# Tuning a nanobody against a cation diffusion facilitator protein

The surface this nanobody covers is built from two helices, the edge of a beta sheet and neighbouring loops. It offers exposed backbone, small nonpolar side chains and a mixture of charges, and it belongs to a cation diffusion facilitator family protein from Gammaproteobacteria.

The target sequence, possibly one domain of that protein: MLAFTAFLLARETKGLLIGEPAHAHVTDSLLRIAASDPDVRAANGVFTMQMGPNQVVAALSAEFEDSRTTPQIEACVGRIEAAAKQQHPELTALFIKPQTPETWRAQRAQIESGAKTE

The starting nanobody: QVQLVESGGGLVQPGRSLRLSCAASGYFDVYWEMAWYRQAPGKQRELVASINYGGRAKYADSVKGRFTISRDNGKNTVYLQMNSLKPEDTAVYYCNVGGDDYWGQGTQVTVSS

The two are predicted to dock like this:
């Protein structure tokens, strides 16, 4: 009895922990929130991972304005995190990676090419 | 593949206005900054204006107060309203998305008597 229940829960949790894509609404919302900030030049993409029931972790790639200091970037990140968590209470953590659109596209192209290999 | 199509260039007299448009189609990351650059003969390409998704605009000093950039995120289109045109504004104007990655073919703007 208990072994079957534990197996089912482990299977569901394992799928969530492998970083499967989910939450299309959340990813679009996070991109929009970040891209609307005056200190963000581009919001490139978001990866999400379900960590458990009602617990999502996200990583967002964004390029910031070139003339910003480190404290200004930190303030920008804080604004984005606050807005994201307010709109998406299931979001337990949001990590924001400073990254150019060029680098983002190169990494994404590598992932897609490898996934379609041959 | 993103395609950028500029329009609105032409020959005008000094003091007149032109409005450039650039429509983006194909695969497009709507959350990226859009920009207008220009290149006059014998000169390096220079940024004229840029605008982020949220509407924050930046301008080159030489065009501040005369040019206005805007975007329609629903149509994936960026505009450049160019008022009080001067002969030194003569250049090929290029639409840009994503920094160095996606460029239009350019539209000629010529300001002369």
């Amino acid at each position: 009895m208990l072994a079957f229940t534990a197996f089912l829960l482990a299977r569901e949790t394992k799928g969530l922990l492998i970083g499967e894509p989910a939450h299309a609404h959340v990813t679009d919302s996070l991109l929009r929130i970040a891209a609307s900030d005056p200190d963000v030049r581009a919001a490139n993409g978001v990866f999400t991972m379900q960590m458990g029931p009602n617990q999502v972790v996200a990583a967002l790639s964004a390029e910031f304005e070139d003339s910003r200091t480190t404290p200004q970037i930190e303030a920008c990140v804080g604004r984005i995190e606050a807005a994201a968590k307010q709109q998406h209470p299931e979001l337990t953590a949001l990590f924001i990676k400073p990254q150019t659109p060029e680098t983002w596209r190169a990494q994404r192209a590598q992932i897609e090419s490898g996934a379609k290999t041959e | 593949q993103v395609q950028l199509v500029e329009s609105g260039g032409g020959l005008v007299q000094p003091g007149r206005s032109l409005r450039l448009s650039c429509a983006a189609s194909g695969y497009f990351d709507v959350y990226w900054e859009m920009a207008w650059y220009r290149q006059a003969p014998g000169k390096q390409r220079e940024l004229v204006a840029s605008i982020n998704y949220g509407g924050r605009a930046k301008y080159a000093d030489s065009v501040k107060g005369r040019f206005t950039i805007s975007r329609d995120n629903g149509k994936n289109t960026v505009y450049l309203q160019m008022n009080s045109l001067k002969p030194e504004d003569t250049a090929v104007y290029y639409c840009n998305v994503g920094g160095d990655d996606y460029w239009g073919q350019g539209t000629q703007v010529t300001v002369s008597s």

Numbering runs sequentially along each chain, without an antibody scheme. The nanobody's CDR1 loop initially lies along the target strand from Arg41 to Asn44, CDR2 meets the target loop around Pro38, and CDR3 faces the target helix carrying Glu102 and Arg105.

All structures and effects on binding here are computed rather than measured. Each variant is made from, and compared with, the best design so far, called the template.

1. What does proline in place of Gly98 do? This CDR3 glycine only grazes the target's Pro101. The variant ranks far lower, and no reliable binding pose emerges. With so little contact to lose, the likely problem is that proline's ring restricts the shape of the loop.

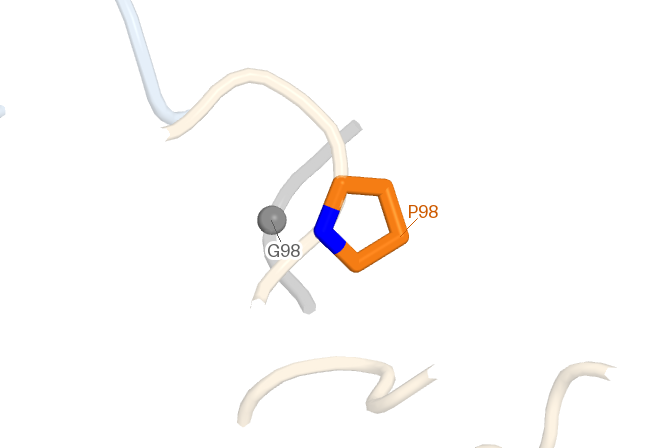
Proline in place of Gly98, with the old residue gray and the new one orange; target residues, blue in close-ups, are too distant to appear here. Throughout, dashed lines are the polar contacts of just the one model drawn; the text follows the consensus of the predictions, so the two can differ.

2. How does proline in place of Tyr31 fare? This CDR1 tyrosine hydrogen-bonds to the target's Asp28, rests against Leu31, Arg32, Ala35 and Ala43, and pairs its backbone with that of Ala43. Computed binding goes down sharply, leaving the pose uncertain. Proline has no aromatic ring, hydroxyl or backbone NH, so it probably disrupts several kinds of contact at once.

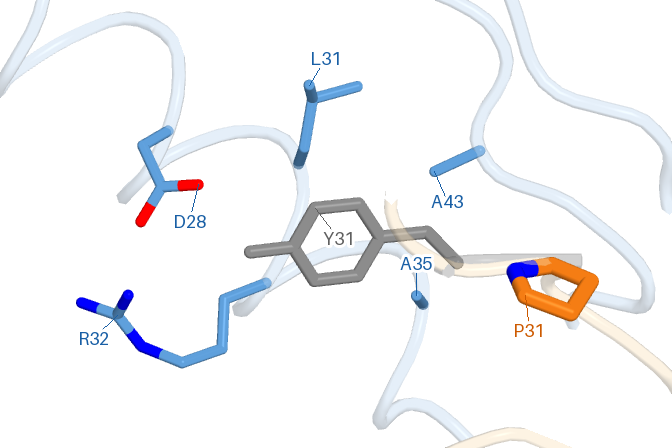
Proline in place of Tyr31, laid onto the template's pose beside target Asp28, Leu31, Arg32, Ala35 and Ala43.

3. What about lysine in place of Met34 and tyrosine in place of Asp100? Met34, in CDR1, has no lasting target contact, while Asp100, in CDR3, sits near the target's similarly negative Glu102. The pair is predicted to be beneficial and becomes the template. Lys34 makes no lasting contact either, and Tyr100 just brushes Glu102. Relief of charge repulsion is plausible, though neither change is tested alone.

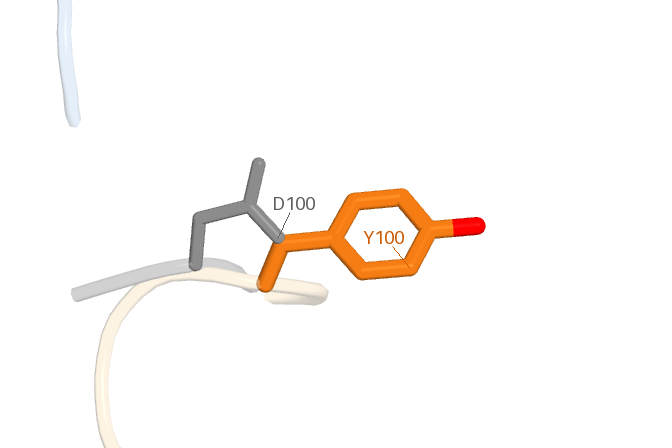
Tyrosine in place of Asp100, with no target residue near enough to draw.

4. What follows from histidine in place of Arg56 and serine in place of Asp101? Arg56, in CDR2, lies against the target's Pro38, hydrogen-bonds to its backbone, forms a salt bridge with Glu65 and sits near positive Arg68. Asp101, in CDR3, is close to the target's Glu102. The pair is predicted to be about neutral, so the template stays. His56 keeps the Pro38 contact and bonds to the backbone of target Ser36, while Ser101 skims Glu102. Reduced repulsion may offset the lost salt bridge.

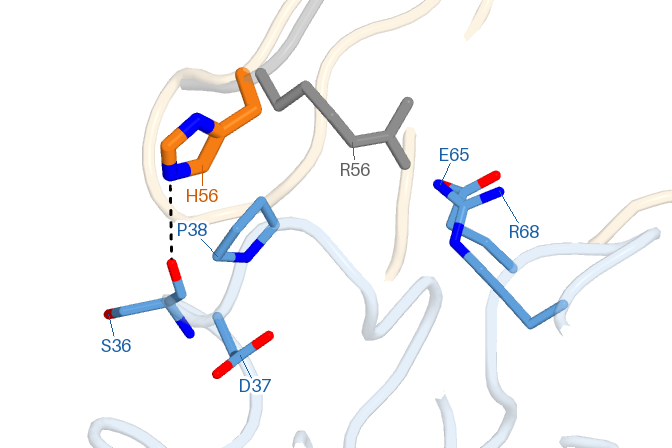
Histidine in place of Arg56, with target Ser36, Pro38, Glu65 and Arg68.

5. How does the interface respond to histidine in place of Trp32? This CDR1 tryptophan contacts the target's Ala42, Pro101 and Arg105 and hydrogen-bonds to Asn44. Computed binding goes up, and the change is carried forward. His32 retains only the contacts with Ala42 and Pro101, and the binder's Tyr31 stops packing against target Ala43. The contacts do not explain the gain, although a smaller ring may fit more comfortably.

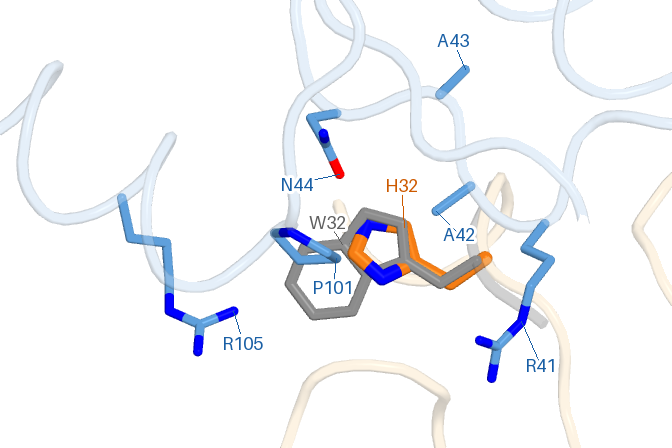
Histidine in place of Trp32, with target Ala42, Asn44, Pro101 and Arg105.

6. What is the effect of serine in place of Glu33? This CDR1 glutamate holds the target's Arg41 through backbone pairing, packing and a salt bridge, although it also lies near negative Glu65. The predicted effect is negative. Ser33 keeps the pairing and packing and adds a hydrogen bond to Arg41's backbone, which apparently does not make up for the missing salt bridge.

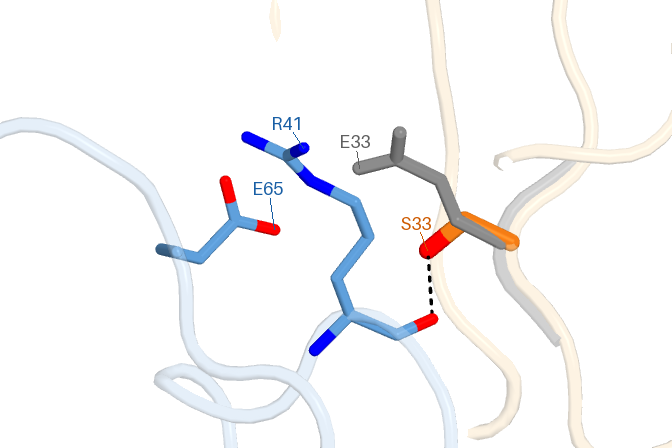
Serine in place of Glu33, with target Arg41 and Glu65.

7. What happens with threonine in place of Arg56 and aspartate in place of Gly98? In this template, Arg56 leans on the target's Pro38 near positive Arg68, and Gly98 hardly reaches target Pro101. The variant ranks higher and becomes the template. Thr56 keeps the Pro38 contact without the positive charge, while Asp98 forms a salt bridge with target Arg41, despite nearby Glu63. Either electrostatic adjustment, or both, could account for the gain.

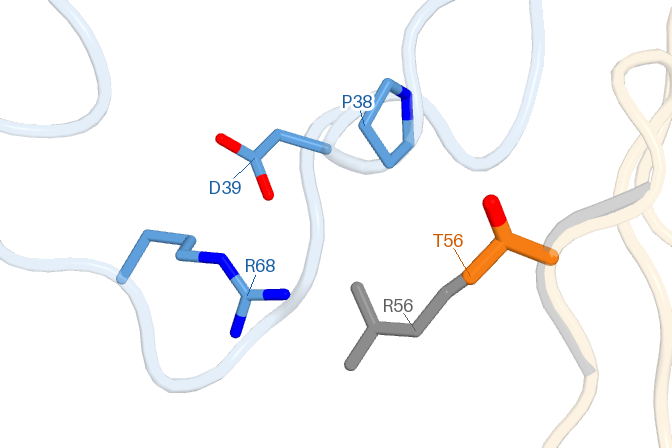
Threonine in place of Arg56, with target Pro38, Asp39 and Arg68.

8. Where do isoleucine in place of Tyr31 and glycine in place of Asp98 lead? Tyr31 bonds to the target's Asp28 and Ala43 and covers Leu31, Arg32 and Ala35, while Asp98 pairs with target Arg41. The combination is predicted to be strongly deleterious, with no dependable pose. Isoleucine lacks tyrosine's reach and hydroxyl, and glycine cannot form a salt bridge, so both may contribute.

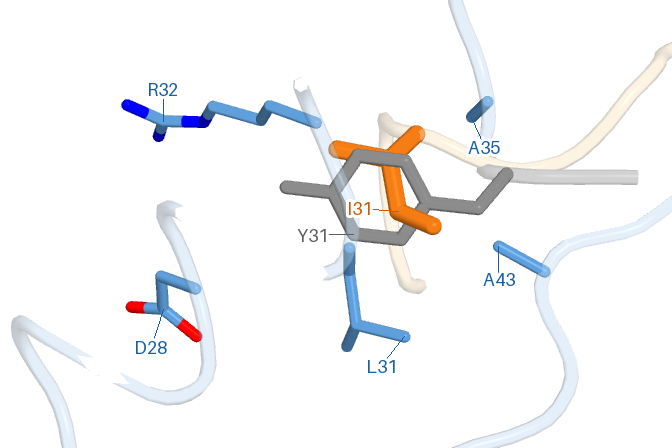
Isoleucine in place of Tyr31, with target Asp28, Leu31, Arg32, Ala35 and Ala43.

9. How about tyrosine in place of Glu33 and leucine in place of Asn52? Glu33 pairs with the target's Arg41, and Asn52, in CDR2, hydrogen-bonds to the target backbone at Ala35, Asp37 and Val40. Computed binding goes down steeply, and the nanobody cannot be placed with confidence. Tyrosine removes a complementary charge and leucine's side chain cannot bond to backbone, but their shares of the loss are unknown.

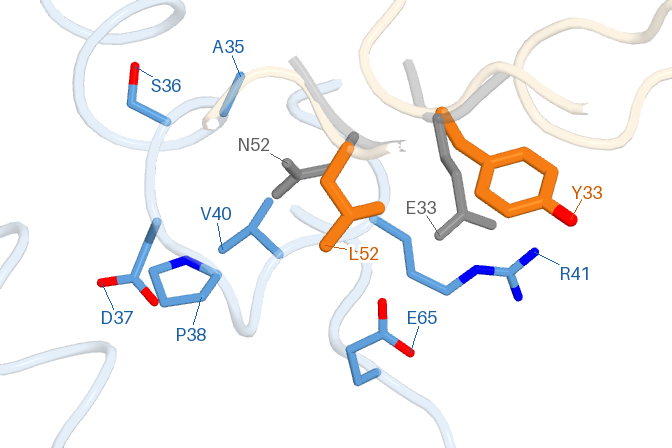
Tyrosine in place of Glu33 and leucine in place of Asn52, laid onto the template's pose beside target Ala35, Asp37, Val40 and Arg41.

10. What comes of alanine in place of His32? The histidine ring sits against the target's Ala42 and Pro101. The predicted effect is strongly negative. Ala32 only grazes target Arg41 and Ala42, although the binder's Tyr31 regains its packing against Ala43. Taken with the tryptophan result, this suggests a space best filled by a medium-sized side chain that reaches Pro101.

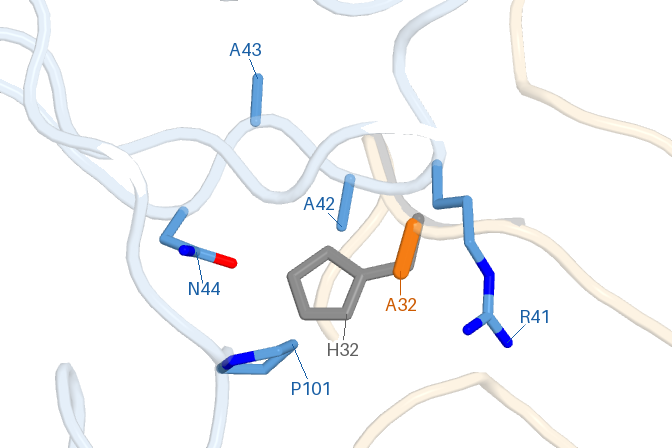
Alanine in place of His32, with target Arg41, Ala42 and Pro101.

11. How does CDR3 take proline in place of Gly99? The glycine's backbone hydrogen-bonds to the target's Arg105. This variant ranks lower. Pro99 rests on target Pro101, but the bond to Arg105 is gone, perhaps because the stiffer backbone can no longer turn toward it.

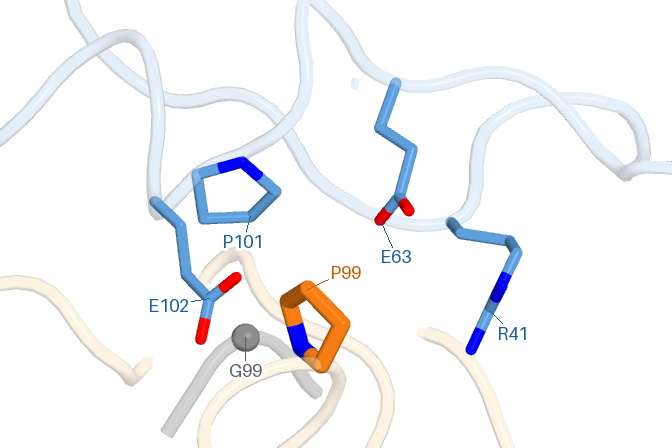
Proline in place of Gly99, with target Arg41, Glu63, Pro101 and Glu102.

12. What do aspartate in place of Asn52 and lysine in place of Tyr53 do? Asn52 bonds to the target backbone at Ala35, Asp37 and Val40, and its CDR2 neighbour Tyr53 lies across target Arg32, Ala35 and Ser36. The pair ranks far lower and yields no trustworthy pose. Aspartate cannot donate hydrogen bonds as asparagine does, and lysine would bring positive charge toward Arg32. Either could be responsible.

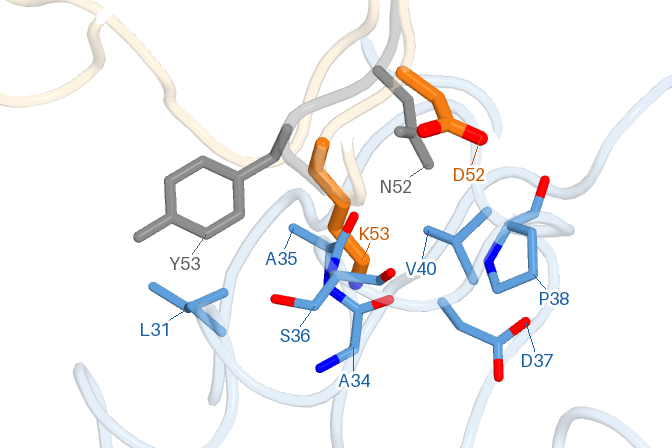
Aspartate in place of Asn52 and lysine in place of Tyr53, laid onto the template's pose beside target Ala35, Ser36, Asp37 and Val40.

13. What results from alanine in place of Tyr31 and glycine in place of Tyr53? Both tyrosines lie on the same target helix, sharing Arg32 and Ala35, and Tyr31 also bonds to Asp28. Computed binding goes far down, and the pose is unresolved. Stripping away both rings probably leaves much of that helix uncovered, though their separate costs cannot be read from this pair.

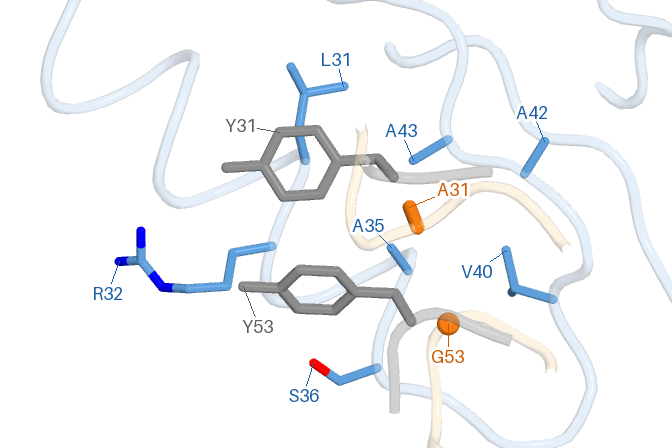
Alanine in place of Tyr31 and glycine in place of Tyr53, laid onto the template's pose beside target Leu31, Arg32, Ala35 and Ser36.

14. How do serine in place of Tyr53 and arginine in place of Gly99 compare with the template? Tyr53 covers the target's Arg32, Ala35 and Ser36, and Gly99 bonds through its backbone to target Arg105. The predicted effect is large and negative, with no convincing pose. Serine may be too small to cover the helix, but this variant alone cannot separate that from the arginine's effect.

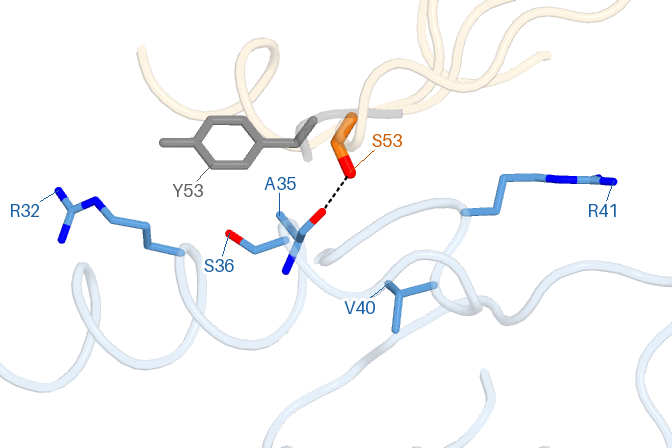
Serine in place of Tyr53, with target Arg32, Ala35 and Ser36.

15. What about leucine in place of Tyr53, the ring that spans the target's Arg32, Ala35 and Ser36? The change is predicted to be deleterious. Leu53 still meets Arg32 and Ala35 but misses Ser36, while the binder's Tyr31 picks up packing against target Ala43. A branched nonpolar side chain seems to replace only part of what the broad, flat ring provides.

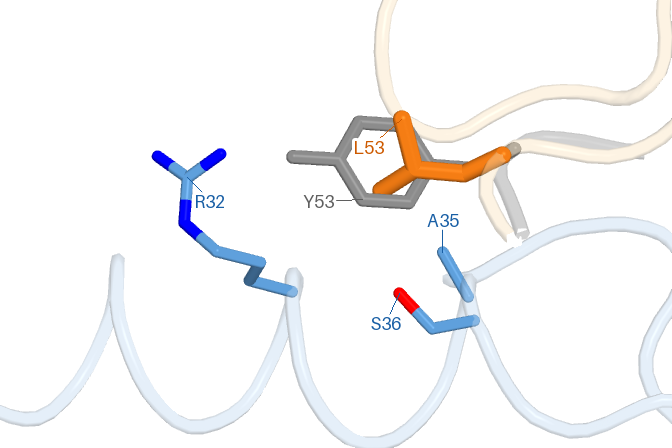
Leucine in place of Tyr53, with target Arg32, Ala35 and Ser36.

16. What happens with tyrosine in place of Asp98 and leucine in place of Gly99? Asp98 forms a salt bridge with the target's Arg41 near Glu63, and Gly99 bonds to target Arg105. The variant ranks much lower. Tyr98 packs against and hydrogen-bonds to both Arg41 and Glu63, and Leu99 meets target Thr100 and Pro101. These new contacts seemingly fail to replace the salt bridge and backbone bond, though neither change can be singled out.

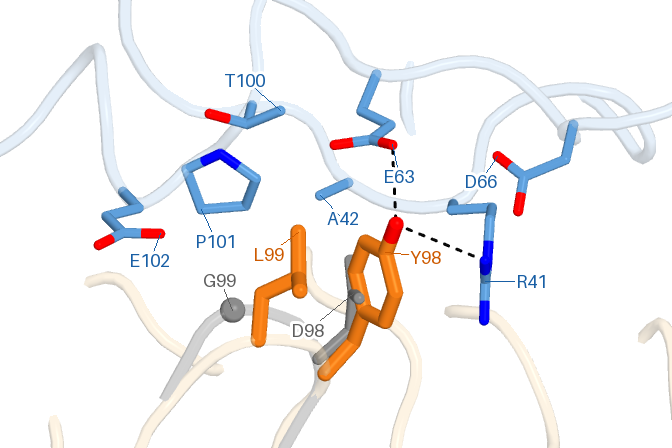
Tyrosine in place of Asp98 and leucine in place of Gly99, with target Arg41, Glu63, Thr100 and Pro101.

17. What does arginine in place of Gly99 do by itself? The glycine's contact is its backbone bond to the target's Arg105. Computed binding is about unchanged, and the template stays. The pose shifts, with Arg99 forming salt bridges to target Glu63 and Asp66 while lying against positive Arg41. The binder's Asp98 leaves Arg41 for target Arg105 and Pro101, its Tyr100 loses contact with Arg105, and its Asp101 nears target Glu102. Gains and losses appear to cancel. This also makes serine the likelier cause of the drop in variant 14.

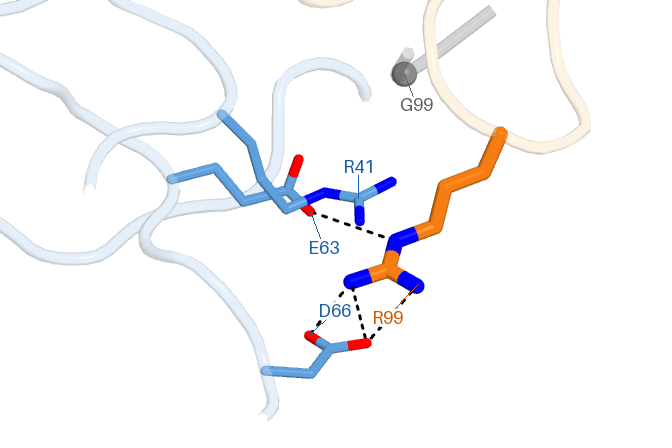
Arginine in place of Gly99, with the template laid onto the new pose beside target Arg41, Glu63 and Asp66.

The best design overall is variant 7, which carries His32, Lys34, Thr56, Asp98 and Tyr100. It ranks far higher than the starting nanobody, and its interface is predicted with confidence.

Its sequence: QVQLVESGGGLVQPGRSLRLSCAASGYFDVYHEKAWYRQAPGKQRELVASINYGGTAKYADSVKGRFTISRDNGKNTVYLQMNSLKPEDTAVYYCNVDGYDYWGQGTQVTVSS

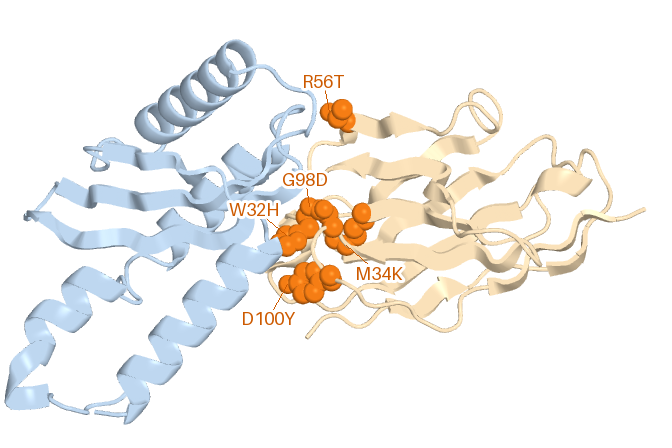
The final complex, with the target pale blue, the binder pale orange and side chains that differ from the start as orange spheres.

So what does this target want from a binder? The predictions favor tyrosines at binder positions 31 and 53 to cover the target helix around Arg32 and Ala35, with Tyr31 also bonding to Asp28. They favor keeping asparagine at 52, whose amide suits the target's exposed backbone, although it is only ever changed alongside another residue. At binder position 32, histidine's compact ring does better than either tryptophan or alanine.

The favored charge pattern centres on the target's Arg41, which pairs with the binder's Glu33 and Asp98, while the binder's untested Lys58 pairs with target Glu65. Uncharged Thr56 and Tyr100 rest on the target's Pro38 and Arg105 without placing like charges near Arg68 and Glu102. The evidence for positions 56, 98 and 100 comes largely from paired changes, so it is less certain than that for Glu33.

The predictions argue against proline at binder positions 31, 98 and 99, against shrinking the two helix-covering tyrosines, and against trading the salt bridges to Arg41 for hydrogen bonds or bulk. Glycine suits position 99, where arginine is tolerated in a shifted pose but brings no predicted gain.